# Side-chain substitutions in a minibinder against a STAS domain-containing protein

The target was a STAS domain-containing protein from Gammaproteobacteria: MVSWPCLLKLEGDDELIYLKDKQDLISECQELIFSDDDHVIDSSGLSYIIKTSLNELTLVDNQKIFTVEQVTDLIRSHEFNKAEVCLTKIYFETTSDAIESLNS

The starting design was a 90-residue minibinder: QSAQEKIRRIRRELYEELRQANEAEAYAREHSKASDDAIRAFFVAVKTRILLKQRKGLRDIIKNDPLNDDQRQQIAELQIAIQEEKKALQ

All structures and effects reported here came from computation rather than measurement. The target site combined acidic residues (Glu11, Asp13, Glu15, Glu28, Glu31, Asp37 and Asp38) with nonpolar ones, namely Leu10 and Leu32 in loops and Ile33 and Phe34 in a strand. The binder faced it with helices 2 and 3. Each variant was made from, and compared with, the best design at that point, termed the parent sequence.

## 1. Gln83→Leu

Gln83, on binder helix 3, rested against target Ile33 and hydrogen-bonded to the backbone of Phe34. With leucine there, the predicted interface was better than that of the parent sequence, and the substitution was carried forward. Leu83 packed against both target residues, and binder Ile80 gained contact with Ile33. The added nonpolar packing probably outweighed the lost hydrogen bond.

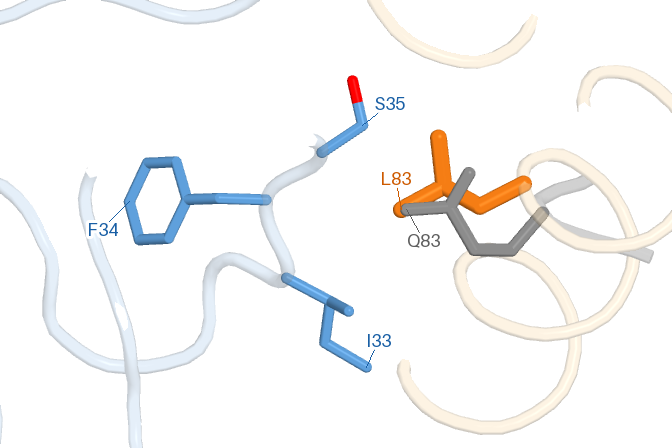
Gln83→Leu, with the old side chain in gray, the new one in orange, and target Ile33, Phe34 and Ser35 in blue. These views use one predicted model apiece and draw its polar contacts as dashes; the text counts only contacts that most of the models share.

## 2. Gln79→Arg

Gln79, on binder helix 3, hydrogen-bonded to the target backbone at Glu31 and Ile33 and lay against Leu32 and Ile33. When arginine was introduced, binding was predicted to weaken greatly. The variant could not be placed reliably on the target, so its contacts were unknown. Arginine may have been too long to fit so near the target backbone.

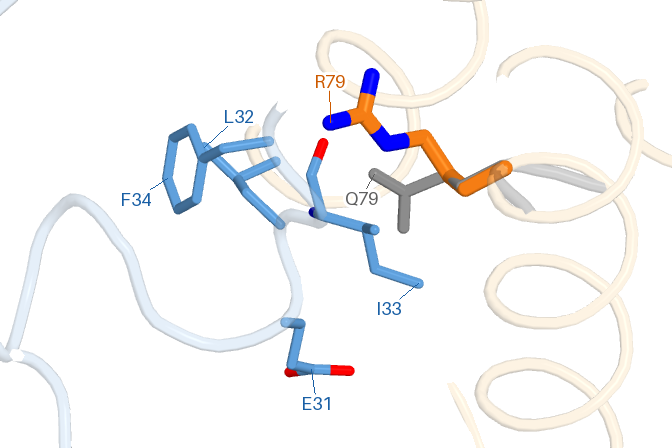
Gln79→Arg, superimposed on the parent's pose, with target Glu31, Leu32, Ile33 and Phe34.

## 3. Ile80→Val

Ile80, on binder helix 3, leaned on target Ile33. On shortening it to valine, binding was expected to persist about unchanged, and isoleucine was kept. Val80 only grazed Ile33, suggesting that this contact contributed little.

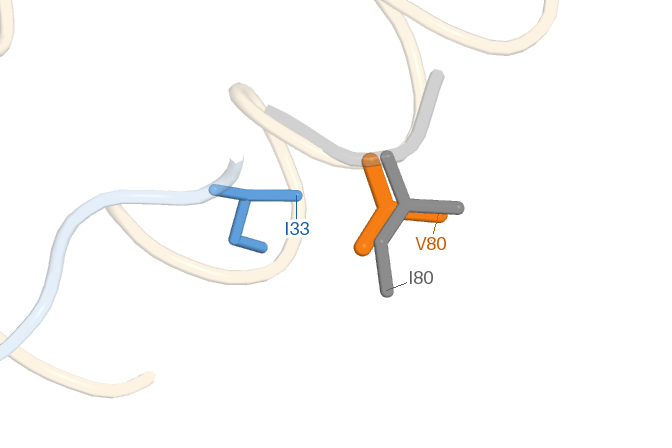
Ile80→Val beside target Ile33.

## 4. Gln79→Glu

Glutamate replaced binder Gln79, the hydrogen-bond partner of the target backbone at Glu31 and Ile33. This variant was predicted to be a far weaker binder than the parent sequence. Glu79 kept its bond and packing with target Ile33 but lost Glu31 and Leu32, while binder Arg55 moved its backbone bond from target Glu11 to Ile33. Glutamate resembles glutamine in shape, so the likely causes were its lack of a side-chain hydrogen-bond donor and its negative charge at an acidic site.

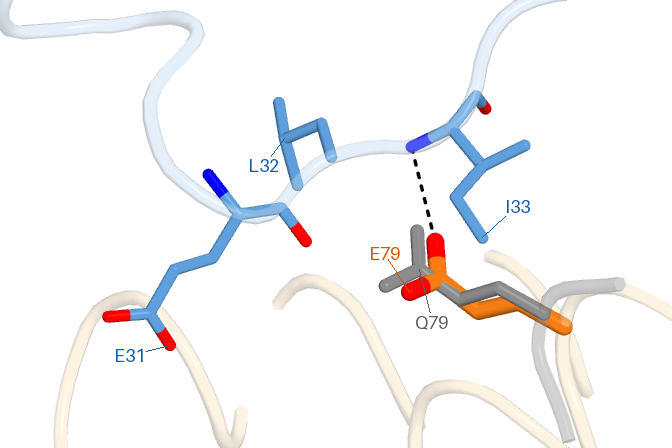
Gln79→Glu with target Glu31, Leu32 and Ile33.

## 5. Leu52→Val

Leu52, on binder helix 2, touched target Glu11. Valine was tried; modelled binding rose, and the substitution joined the parent sequence. Val52 sat against target Gly12 and Asp13 instead. Binder Arg55 gained packing with target Leu10 and switched its backbone bond from Glu11 to Ile33. Binder Lys63 formed a salt bridge with target Glu28, while binder Lys86 lost one with Asp37. The shorter side chain may have let the helix settle better against the target loop.

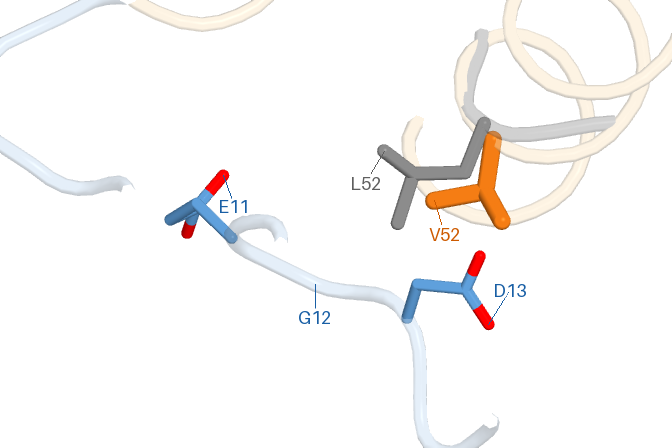
Leu52→Val, with the earlier binder superimposed on the new pose, beside target Glu11, Gly12 and Asp13.

## 6. Leu83→Ala

Binder Leu83, which covered target Ile33 and Phe34, was cut back to alanine. The computed result was a loss in binding relative to the parent sequence. Ala83 made no lasting target contact, supporting the inference that this position needed enough nonpolar bulk to reach the strand.

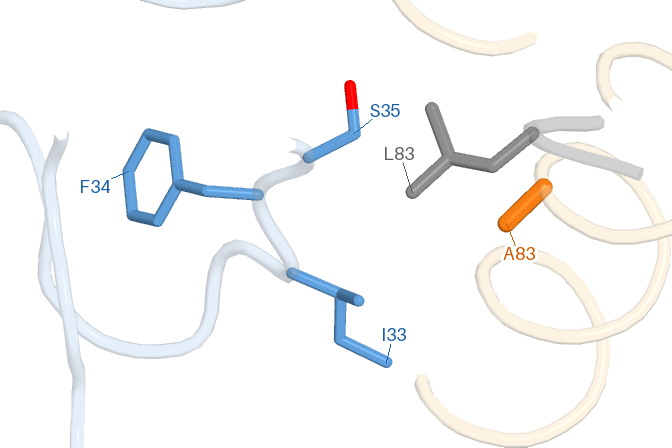
Leu83→Ala with target Ile33, Phe34 and Ser35.

## 7. Arg19→Glu

Arg19, on binder helix 1, had no stable contact with the target. The predicted interface with glutamate about equalled that of the parent sequence, which was retained. Glu19 also lay away from the target, presumably too far for the charge reversal to matter.

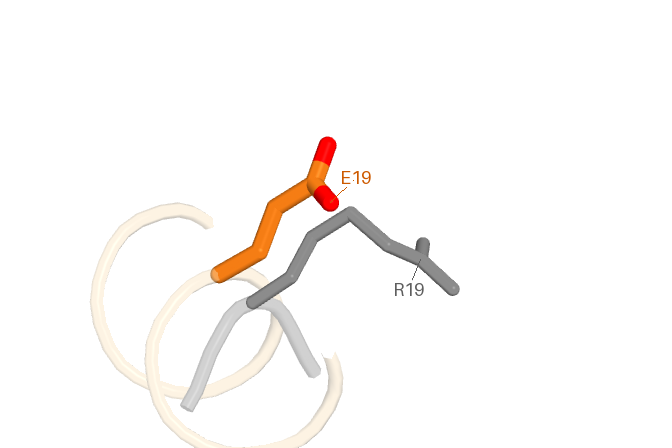
Arg19→Glu, with no target residue near enough to be shown.

## 8. Ala76→Val

Ala76, on binder helix 3, only brushed target Ile33. With valine introduced, binding was predicted to stay about the same, and alanine remained. Val76 touched Ile33 just as lightly, so its extra bulk apparently added little. Binder Arg72 stopped packing against target Glu31, without evident cost.

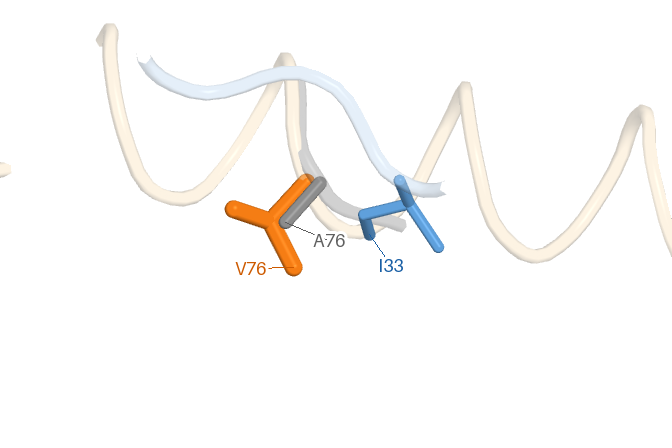
Ala76→Val beside target Ile33.

## 9. Ile62→Phe

Ile62, on binder helix 2, lay against target Glu31. On substitution with phenylalanine, binding was expected to weaken. Phe62 reached both Glu31 and Leu32 of the target, but binder Arg72 lost its packing with Glu31. The rigid ring may have fitted poorly despite touching more of the target.

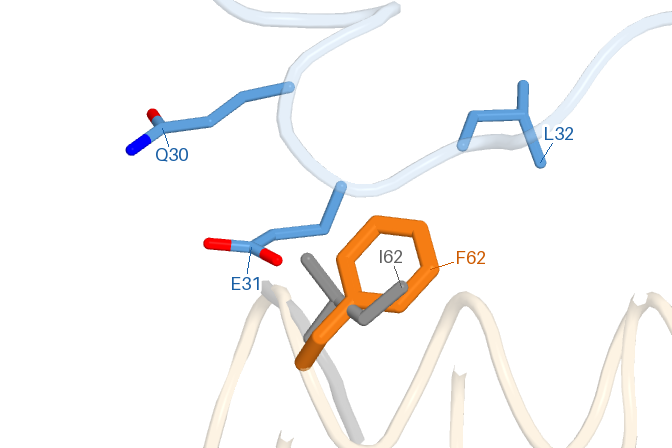
Ile62→Phe with target Gln30, Glu31 and Leu32.

## 10. Asp65→Glu

Asp65 lay in a binder loop with no persistent target contact. Carrying glutamate, the variant was predicted to bind much like the parent sequence and was not adopted. Glu65 kept the same charge and likewise stayed clear of the target.

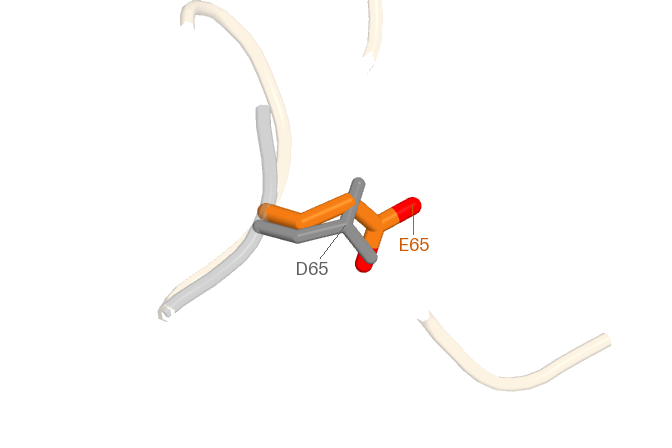
Asp65→Glu, with no target residue close enough to draw.

## 11. Arg55→Lys

Arg55, on binder helix 2, packed against target Leu10, hydrogen-bonded to the Ile33 backbone and formed a salt bridge with Asp38. Lysine was tried, and modelled binding dropped sharply. Lys55 kept both polar interactions but lost Leu10, and binder Leu83 came away from target Ile33. Positive charge alone seemed insufficient; arginine's reach and flat guanidinium group probably supplied packing that lysine could not.

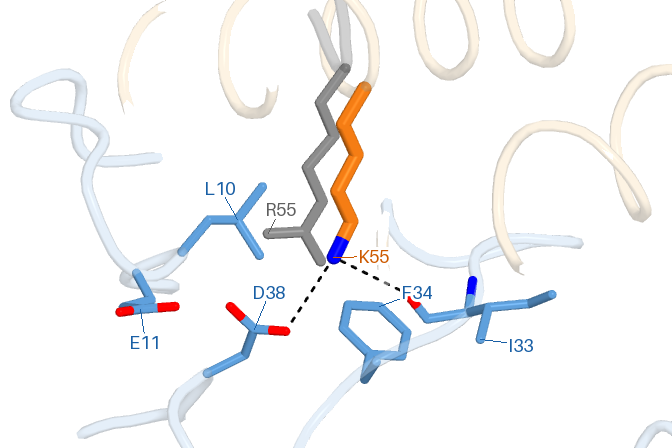
Arg55→Lys with target Leu10, Glu11, Ile33, Phe34 and Asp38.

## 12. Arg49→His

Histidine replaced Arg49, which sat on binder helix 2 without consistently touching the target. Computed binding was on a par with the parent sequence, so arginine stayed. His49 found no target partner either, suggesting that this position lay outside the binding face.

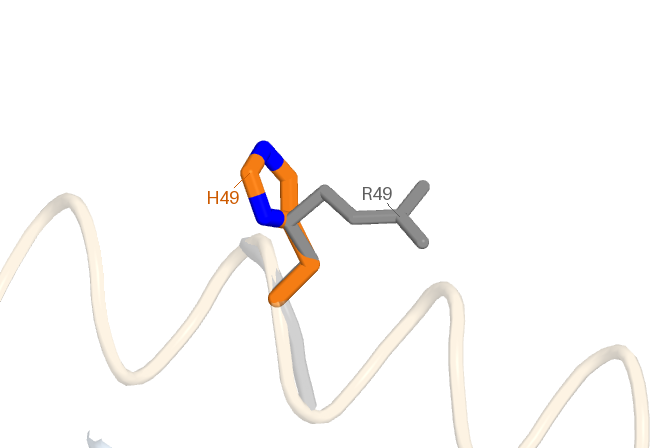
Arg49→His, with no target residue within drawing range.

## 13. Arg59→Leu

In the parent sequence, Arg59 on helix 2 formed a salt bridge with target Glu28 and rested on Leu32. With leucine, the predicted interface was far worse. Leu59 packed against target Leu10 and Leu32, and binder Lys86 regained its bridge to target Asp37. These contacts apparently could not compensate for removing a positive charge from among the target's acidic side chains.

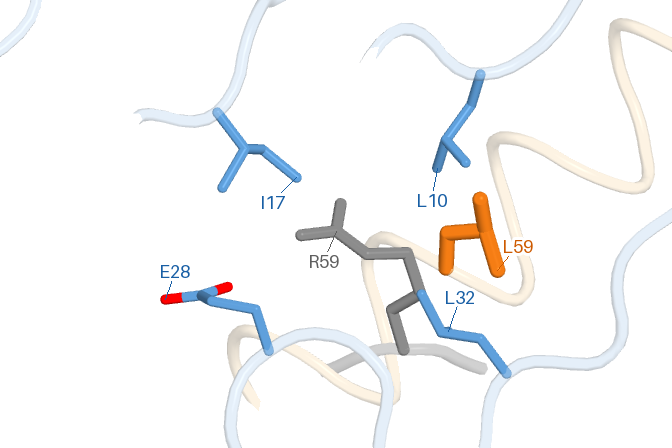
Arg59→Leu with target Leu10, Ile17, Glu28 and Leu32.

## 14. Ile62→Ser

Binder Ile62, in contact with target Glu31, was exchanged for the small, polar serine. Binding was predicted to weaken greatly. Ser62 scarcely reached Glu31, and binder Lys56 lost its salt bridge with target Asp13. Removing nonpolar bulk probably loosened the seating of helix 2.

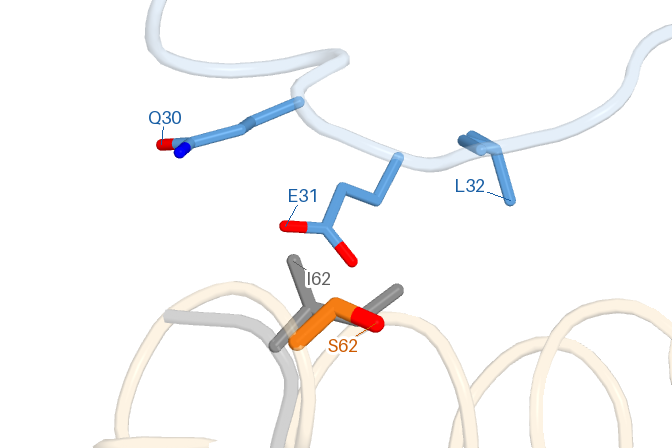
Ile62→Ser with target Gln30, Glu31 and Leu32.

## 15. Ile62→Met

Methionine put a flexible, unbranched chain where binder Ile62 met target Glu31. Binding was expected to weaken, though less than with serine. Met62, like phenylalanine, touched target Glu31 and Leu32. Together, the variants at this position suggested that isoleucine's compact, branched bulk mattered more than extra reach.

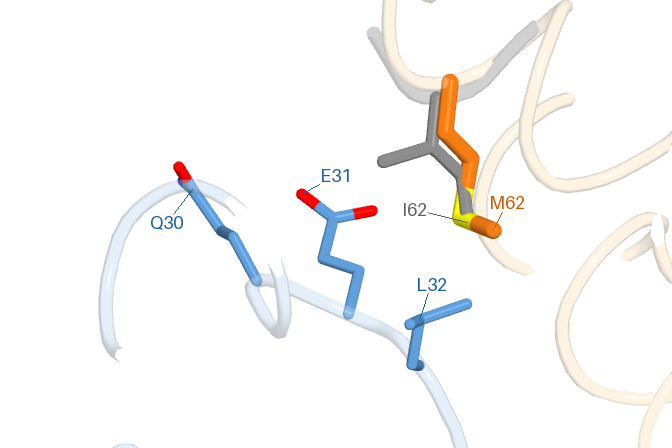
Ile62→Met with target Gln30, Glu31 and Leu32.

## 16. Lys86→Phe

Lys86, on binder helix 3, held target Glu11 through a salt bridge and a backbone hydrogen bond. Carrying phenylalanine, the variant was predicted to bind more strongly, and it became the parent sequence. Phe86 packed against Glu11, while binder Thr48 and Lys56 gained packing with target Gly12 and Glu15, respectively. Covering this loop with a ring may have been worth more than polar interactions for which water competes.

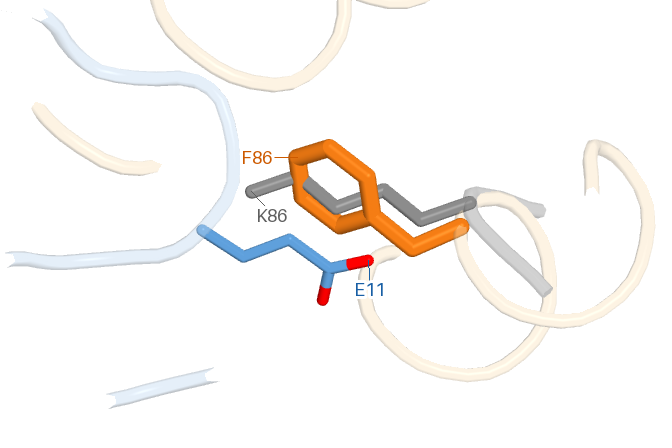
Lys86→Phe beside target Glu11.

## 17. Ala76→Trp

Binder Ala76, in marginal contact with target Ile33, was enlarged to tryptophan. The computed result was near parity with the parent sequence, which was kept. Trp76 packed against Ile33, but binder Lys56 and Leu83 lost packing with target Glu15 and Ser35, respectively. The changes may have cancelled, or, as valine also suggested, the position mattered little.

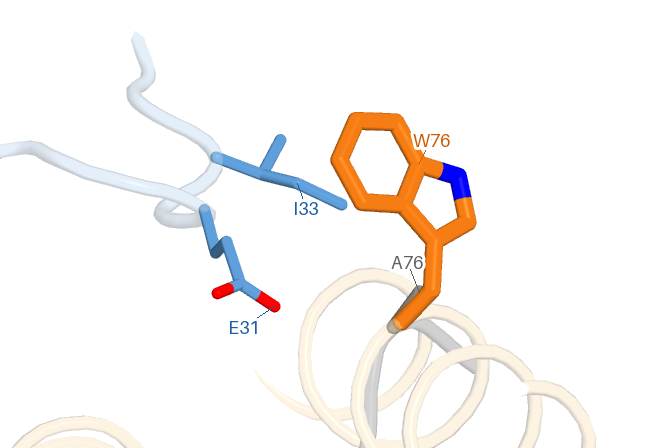
Ala76→Trp with target Glu31 and Ile33.

## The final design and the target's preferences

The best design combined Gln83→Leu, Leu52→Val and Lys86→Phe: QSAQEKIRRIRRELYEELRQANEAEAYAREHSKASDDAIRAFFVAVKTRILVKQRKGLRDIIKNDPLNDDQRQQIAELQIAILEEFKALQ

It was predicted to bind far better than the starting design, and its interface was modelled with confidence.

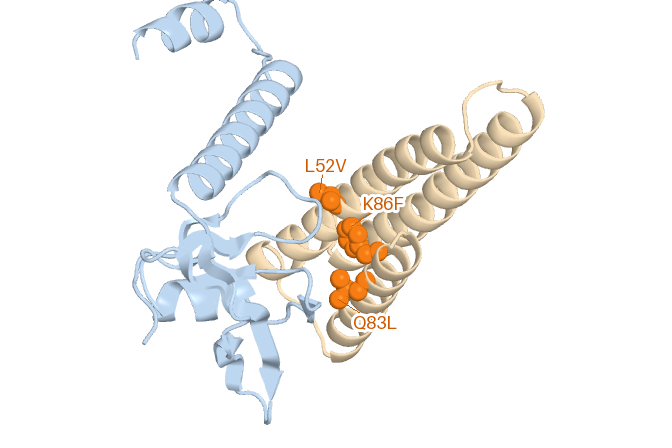
The final complex, with the target in pale blue, the binder in pale orange, and side chains differing from the start as orange spheres.

On binder helix 2, the predictions favored arginine at 55 and 59, pairing with target acids while packing against its leucines. Arg59's acidic partner varied between designs and was target Asp13 in the final one. They also favored compact, branched side chains: valine at 52 against target Gly12 and Asp13, and isoleucine at 62 against Glu31. On helix 3, they favored a neutral glutamine at 79 to hydrogen-bond with the target backbone, leucine at 83 over target Ile33 and Phe34, and phenylalanine at 86 against Glu11. Binder Lys56, Lys63 and Arg72 supplied further salt bridges but were not varied.

The substitutions tried at binder positions 19, 49, 65, 76 and 80 made little predicted difference. The choices to avoid, according to the predictions, were a charge of either sign at 79, lysine at 55, leucine at 59, alanine at 83, and a small polar, unbranched or aromatic side chain at 62.